The target is an Fe2OG dioxygenase domain-containing protein from Symbiodinium.

Target sequence: MPAFQAHLPFVQPLLDAMVRPECNCFFLTFLGARPDGQRYHTDNYFENFCGGSRASDLVTVAYLEADEAMVGGELVVLKVSASEVGPIRHGCEAPEQVLQVVRPSPGMVVDFDGQLLHGVRAFQGPTQRVSAVLEQCRLQHQIARKTPRFSVFCQRSNEELILA

Starting nanobody binder, numbered sequentially: QVQLQESGGGLVQPGGSLRLSCIASGRIFSSYTMGWFRQVPGKERTFVSGITASGAFIYYVNSVKGRFTISRDRAKNTVYLQMNSLKPEDTAVYYCAAINLLTFIDYWGQGTQVTVSS

Predicted complex (target, then binder):
């Protein structure tokens, strides 16, 4: 934890902008550009504490760096939860299944229901993309008591760093 | 060899101004979040201000809001801290820092002294 605690001031303003008061547990990840995109999925970090499948209640994305001229790379949120359908591929979704398409822009903060399927479209060419993704949950008290309130994934050490 | 080099420190009277610069060499930090920290002898280094690579997110500790302004010139691989309305409690060694938020790899400068006294 020593190295990350020196970096906490760089992260705290993002947490202040992203944290919602109805949630009690938070998991932060920073993501770079991925040319192949991300298949439709839910973010399920907190199922590690719940003994079964558990998608996050809310996902918040802050775009720290984004190339506004990039073709592709949109965040797509569907109206469909993971429990309602099998796998969906980009380009195979029905138009009425799409809830939101987001083209990233620096400084943009987007919230969406963590129970819904979401993904990122593929792109070609170079890009400068960094997003902060906050999974948020309202866990039941007995589970929340045993769960870190704030955790950050550190790719360098491949470990979770607990903030509080 | 990667280095961050601060400059622009010095002695100034209360109410005065200084501009700190931090130039990076040996690596381009255009994708890094950068910031300033300060340290008083015998105390831990504390955060002053930070700016993301795009400049879309900027943060100041409350004690310097309205007096200090962070900026960067990505083409020159440089970050600045304009310090106005300086107070004796701003006296410290000021360090430049760069962090890659994807990896948490960081780099630190050697520091520059700022002294505010009558």
């Amino acid at each position: 934890m020593p190295a990350f605690q020196a970096h906490l001031p760089f992260v705290q303003p993002l947490l202040d902008a992203m944290v919602r008061p109805e949630c009690n547990c938070f998991f932060l990840t920073f993501l770079g550009a991925r040319p192949d995109g991300q298949r439709y999925h839910t973010d399920n970090y907190f199922e590690n504490f719940c003994g079964g499948s558990r998608a996050s209640d809310l996902v918040t994305v802050a775009y720290l760096e984004a190339d506004e001229a990039m073709v592709g790379g949109e965040l797509v949120v569907l109206k469909v939860s993971a429990s309602e359908v099998g796998p969906i591929r980009h380009g195979c979704e029905a138009p009425e299944q799409v809830l939101q398409v987001v083209r990233p822009s620096p400084g943009m903060v987007v919230d969406f229901d963590g129970q819904l399927l979401h993904g990122v479209r593929a792109f070609q060419g170079p890009t400068q993309r960094v997003s902060a993704v906050l999974e948020q949950c309202r866990l039941q008290h007995q589970i929340a008591r045993k769960t870190p309130r704030f955790s950050v994934f550190c790719q360098r050490s491949n470990e979770e760093l607990i903030l509080a | 060899q990667v280095q961050l080099q601060e400059s622009g420190g010095g002695l100034v009277q209360p109410g005065g101004s200084l501009r700190l610069s931090c130039i990076a060499s040996g690596r381009i930090f255009s994708s890094y979040t950068m910031g300033w920290f300060r340290q008083v002898p015998g105390k831990e280094r504390t955060f002053v201000s930070g700016i993301t690579a795009s400049g879309a997110f900027i943060y100041y500790v409350n004690s310097v809001k309205g007096r200090f302004t962070i900026s960067r010139d990505r083409a020159k691989n440089t970050v600045y801290l304009q310090m106005n309305s300086l107070k004796p409690e701003d006296t410290a060694v000021y360090y430049c820092a760069a962090i890659n938020l994807l990896t948490f790899i960081d780099y630190w400068g050697q520091g520059t002294q700022v002294t505010v006294s009558s």

All structures and binding outcomes here are computed, not measured.

Trial 1. Is the A56G, F57Y variant of the starting binder affinity-enhancing, affinity-reducing or neutral?

Prediction: Affinity-reducing. In the binder's CDR2, A56 originally rests on target P106, and F57 on target L14, A62, L64, G107 and V109. A hydroxyl may suit that nonpolar patch poorly, but the variant cannot be placed reliably, so contacts cannot confirm this. The starting design remains the template, meaning the best so far, on which each trial builds.

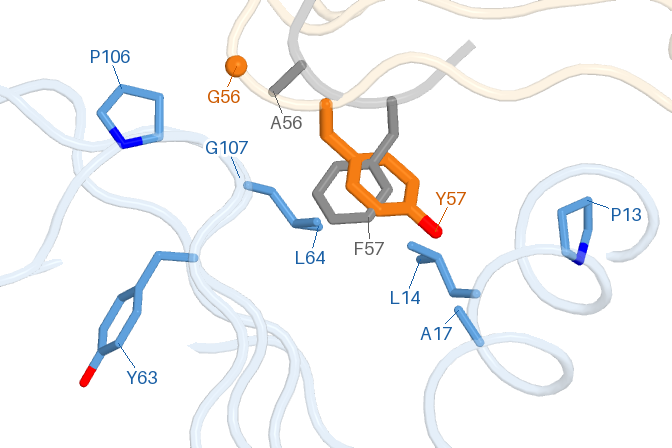
F57Y and A56G near target L14, L64 and P106, with old side chains gray, new ones orange and target residues blue. Throughout, dashed lines are the polar contacts of just the one model drawn; a bond that most other predictions lack is treated as absent in the text.

Trial 2. How do F57Y and I99L affect the bound state?

Prediction: It is destabilised. Binder Y57 keeps target L14, L64 and G107 but loses A62 and V109. In CDR3, L99 stays on target F10 and trades H7 for A6. Tyrosine, common to both trials, is the likelier culprit.

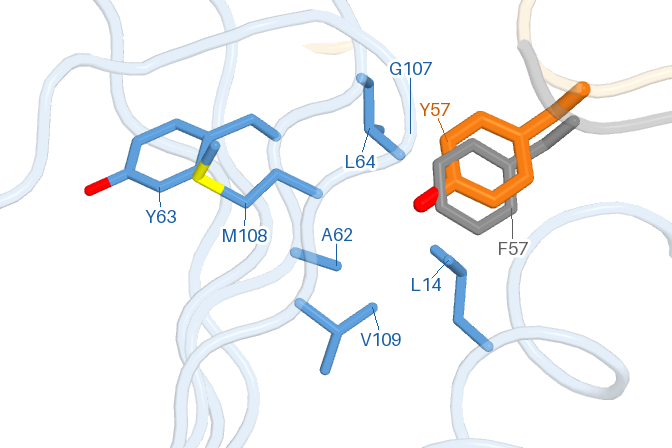
F57Y beside target L14, A62, L64 and V109.

Trial 3. Do T33I, I99L and D106S favour binding or disfavour it?

Prediction: They favour it, and all three enter the template. Binder I33, in CDR1, and L99 both lie against target F10, while positions 99 and 106 give up target H7, including a hydrogen bond. Isoleucine plausibly suits the aromatic ring better than polar threonine, though its contribution is not isolated.

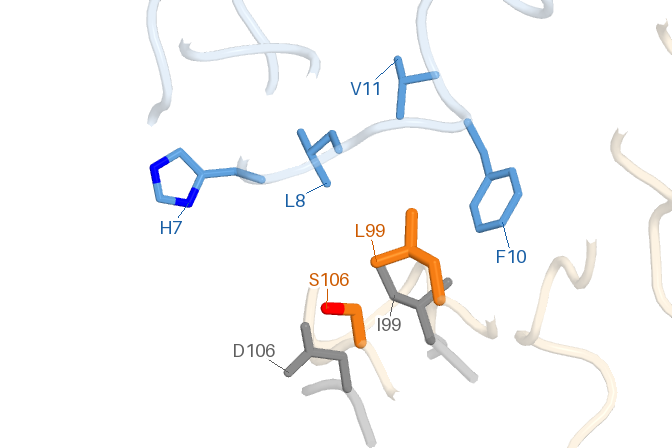
I99L and D106S beside target H7 and F10.

Trial 4. Up, down or flat: where does binding go after I33V, L102H and F104Y?

Prediction: Sharply down. Binder V33 still meets target F10. In CDR3, H102 keeps target F30 but loses L31 and G32, adding a backbone hydrogen bond with Q155. Binder Y104 hydrogen-bonds to target H7 and F153. The new bonds may not repay the cost of burying polar groups on a largely hydrophobic surface.

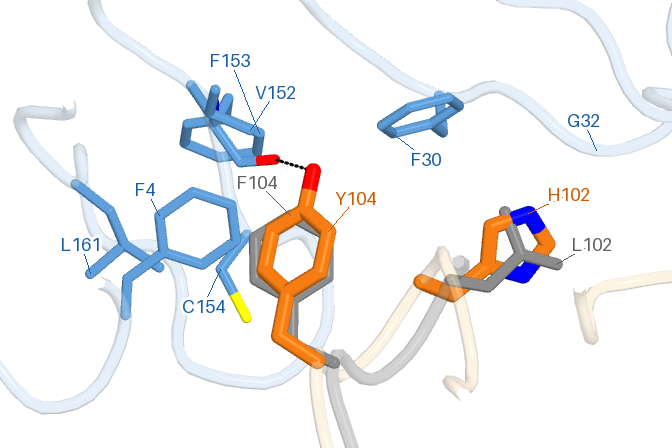
F104Y and L102H among target F30, V152, F153 and C154.

Trial 5. Is the I33V, A53G, S106D version a better binder than the template?

Prediction: No, it is poorer. Binder D106 regains the hydrogen bond to target H7, and G53 keeps its backbone bond to target E65. Binder V33 still touches target F10, but framework residues F37 and F47 lose it. Looser packing around that ring may outweigh the restored bond.

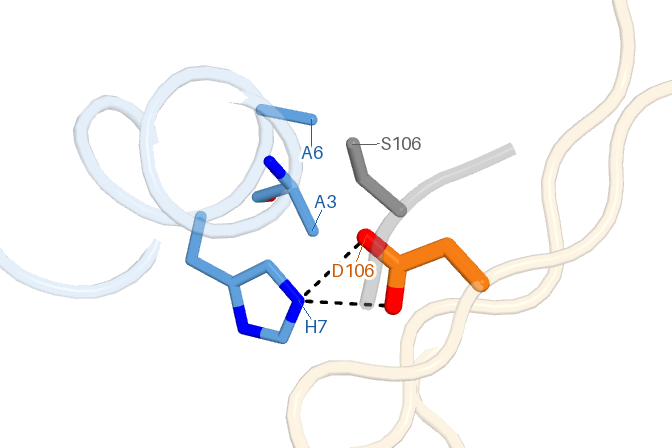
S106D near target A3, A6 and H7.

Trial 6. Does binding rise after F57N, L99H and F104T?

Prediction: No, it falls steeply. Binder N57 only grazes the patch that phenylalanine covered, and T104 leaves target V152, F153 and C154 for H7 and I162. Binder H99 keeps target F10 and hydrogen-bonds to H7. Making three hydrophobic side chains polar probably sacrifices too much nonpolar burial.

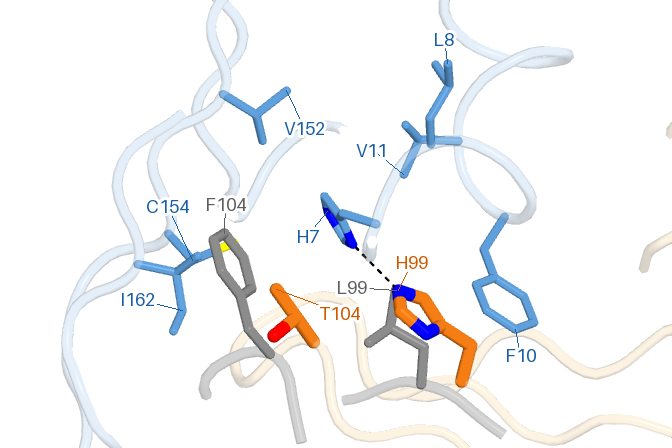
F104T and L99H with target H7, F10, V152 and I162.

Trial 7. Is the I33F, A53G, F104L variant affinity-enhancing, affinity-reducing or neutral?

Prediction: Affinity-reducing. Binder F33 and G53 preserve the contacts with target F10 and E65 respectively, but neighbouring S54 loses a hydrogen bond to E65. Binder L104 keeps target C154 and exchanges V152 and F153 for F4. These contacts do not single out a cause.

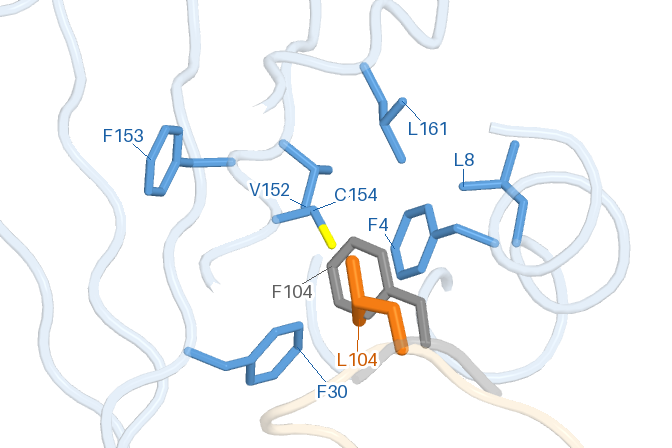
F104L among target F4, V152, F153 and C154.

Trial 8. What do L102I, T103I and F104L do to the bound state?

Prediction: They destabilise it. Binder I102 trades target G32 for Q155, I103 reaches target R156, and L104 lies against target F4, V152 and C154. All three are hydrophobic, so shape may be the issue: isoleucine at 102 branches closer to the backbone than leucine does.

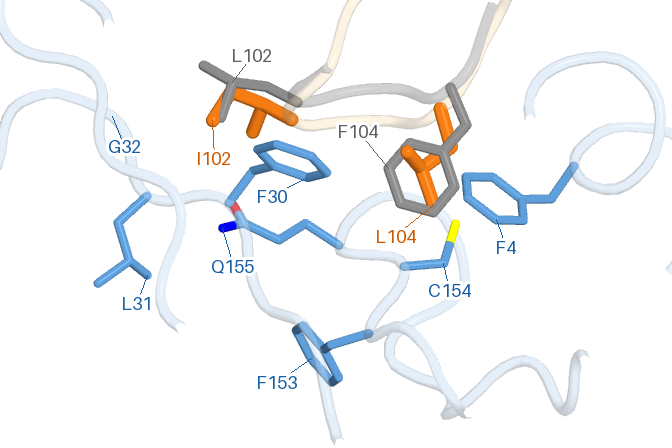
F104L and L102I near target F30, L31, G32 and C154.

Trial 9. Do A56G and F104L favour binding or disfavour it?

Prediction: They favour it, and both join the template. Binder G56 only brushes target P106. Binder L104 loses target F153 but now reaches L8 and F30 as well as V152 and C154. Elsewhere, binder A97 and L99 gain target P9, suggesting that CDR3 settles more snugly. Both substitutions appeared in losing trials, so their companions seem to matter.

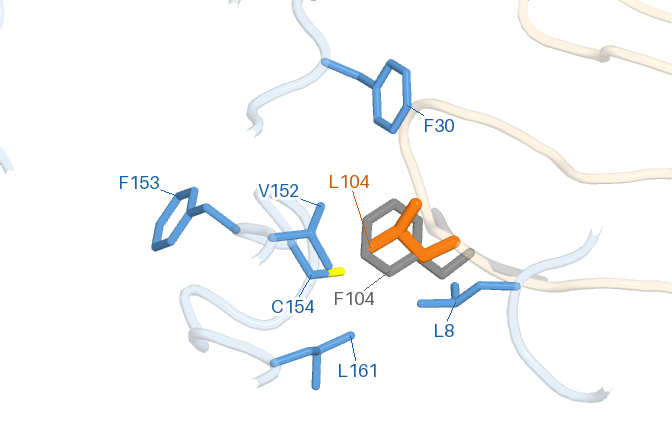
F104L among target L8, F30, V152 and C154.

Trial 10. Is binding up, down or flat after T52R, S54H and F57Y?

Prediction: Far down. In the template, T52 and F57 both touch target L64, and S54 hydrogen-bonds to target E65. The variant has no dependable modelled placement, so crowding of CDR2 by three larger side chains is only a guess.

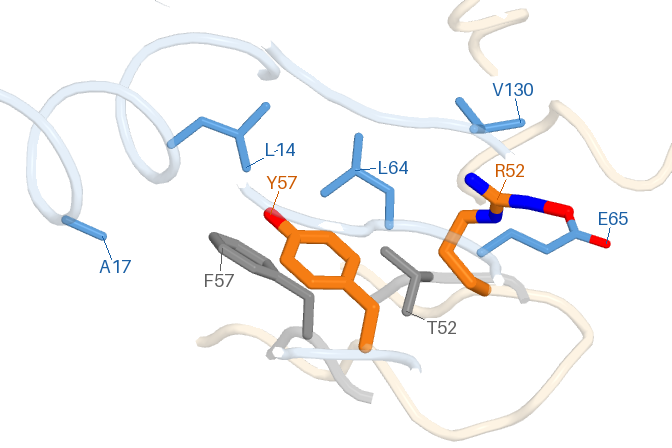
F57Y and T52R near target L14, L64 and E65.

Trial 11. Does the T52Q, S106N version bind better than the template?

Prediction: No, much more poorly. The template's T52 touches target L64, while its S106 now hydrogen-bonds to the backbone of target H7 and rests on P9. Both sites may need short side chains, but the variant's position is too uncertain to reveal new contacts.

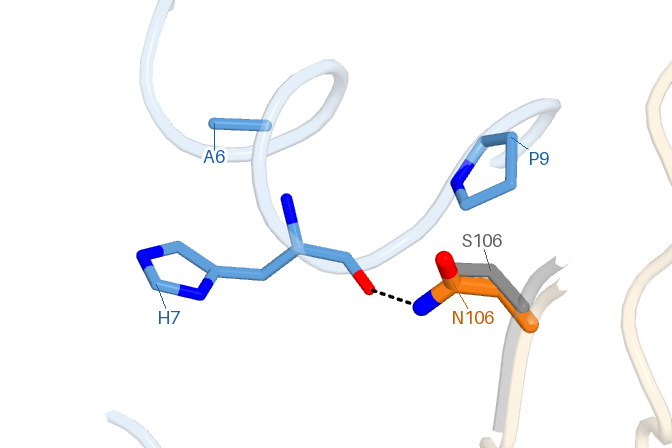
S106N beside target A6, H7 and P9.

Trial 12. Does binding rise with G35D, S54D and Y59G?

Prediction: No, it falls. The binder shifts, and its D54 loses serine's hydrogen bonds to target E65, plausibly through repulsion between like charges. Binder D35 puts a charge against target F10, and G59 retains little of tyrosine's contact with target P13. Any of these could contribute.

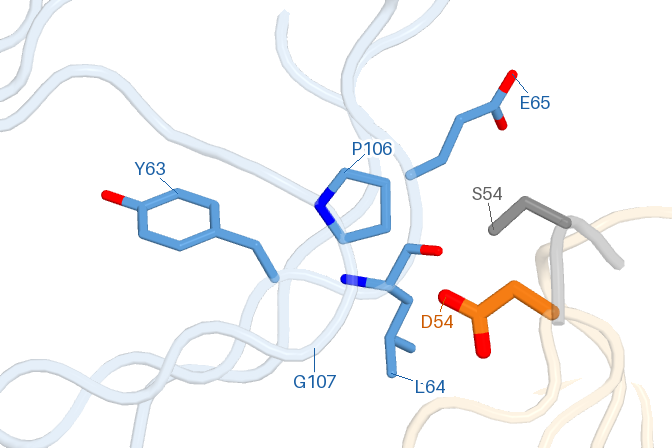
S54D beside target L64 and E65.

Trial 13. Is the S30F, S54G, Y59Q variant affinity-enhancing, affinity-reducing or neutral?

Prediction: Affinity-enhancing, so it becomes the template. In CDR1, binder F30 replaces a hydrogen bond to target Q128 with packing across Q128, R129 and V130. Binder G54 loses the side-chain bond to target E65 but keeps the backbone one, and Q59 adds a hydrogen bond to the backbone of target P13. The broader packing and new bond may both help.

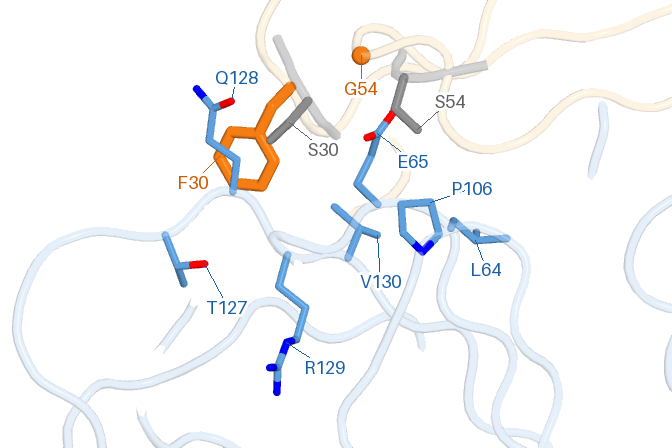
S30F and S54G with target E65, Q128, R129 and V130.

Trial 14. How does the bound state respond to I33A and G54R?

Prediction: It is destabilised. Binder R54 keeps the backbone bond and lies against target E65, with no salt bridge evident despite the opposite charges. Binder A33 still touches target F10, but a methyl group probably covers the ring less well than isoleucine.

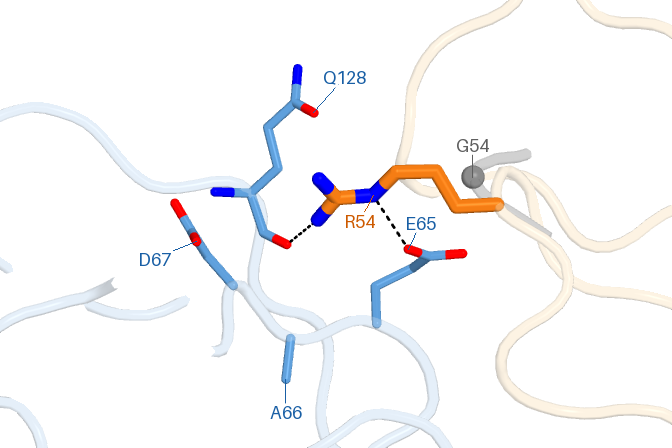
G54R near target E65, D67 and Q128.

Trial 15. Do A53G, G56V and S106Y favour binding or disfavour it?

Prediction: They strongly disfavour it. Binder position 53 still only skims target E65, and Y106 keeps the bond to target H7 while moving from P9 to F10. Binder V56 presses on target P106 and G107, and T52 loses its hydrogen bonds to target L64 and E65. Added bulk at 56 may push CDR2 out of place.

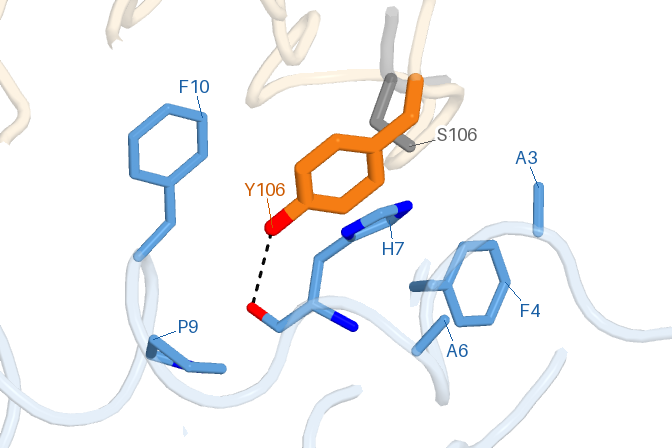
S106Y beside target H7, P9 and F10.

Trial 16. Up, down or flat: how does binding move after F30S, I33F and Q59Y?

Prediction: Down by a wide margin. Binder S30 touches target E65 in place of Q128, R129 and V130, and Y59 hydrogen-bonds to target D16 instead of the P13 backbone. Binder F33 stays on target F10, but framework F47 loses it. Lost CDR1 packing and an oversized residue at 33 may both contribute.

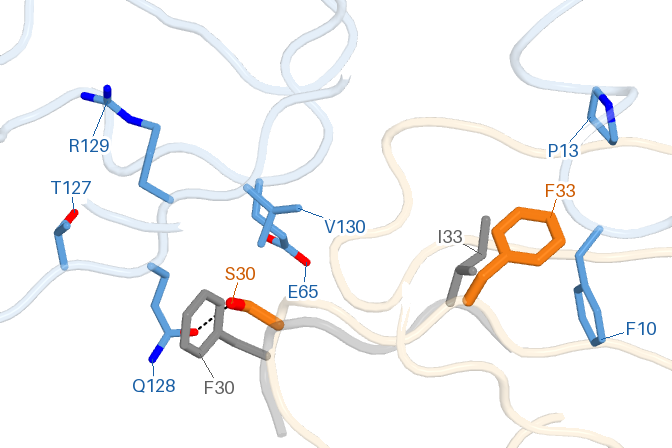
F30S and I33F with target F10, E65, Q128 and V130.

The best design is the template from trial 13, predicted to bind far better than the start. It carries S30F, T33I, S54G, A56G, Y59Q, I99L, F104L and D106S.

Final sequence: QVQLQESGGGLVQPGGSLRLSCIASGRIFFSYIMGWFRQVPGKERTFVSGITAGGGFIQYVNSVKGRFTISRDRAKNTVYLQMNSLKPEDTAVYYCAALNLLTLISYWGQGTQVTVSS

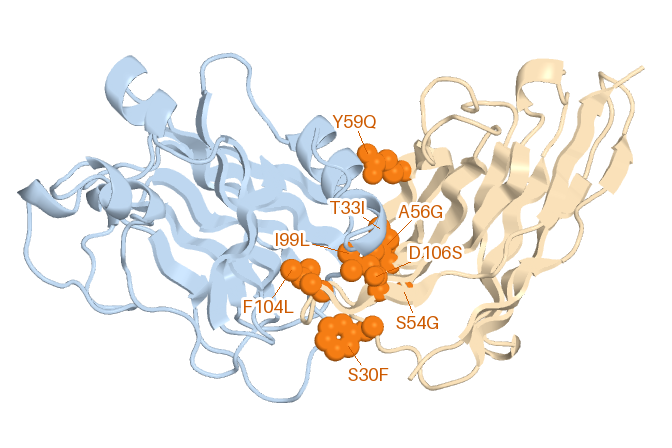
The final complex, with the target pale blue, the binder pale orange and side chains that differ from the start as orange spheres.

The predictions favour a mostly hydrophobic interface, although substitutions always came in groups, so single-position preferences are inferred. The target's P9–F10 patch is best enclosed by medium-sized aliphatic residues, binder I33 and L99, alongside framework F37 and F47. Leucines at binder 101, 102 and 104 suit the surface around target F30, with L104 also reaching L8, V152 and C154. Phenylalanine is favoured at binder 57, against target L14 and L64, and at binder 30, across target Q128 to V130.

The favoured polar contacts include hydrogen bonds from binder T52 and the G54 backbone to target E65, and from binder Q59 and S106 to the target backbone. The predictions argue for keeping binder 52, 54, 56 and 106 small and uncharged, and for retaining A53. They argue against polar groups at 57, 102 and 104, against shrinking or enlarging I33, and against giving up hydrophobic packing to gain a hydrogen bond.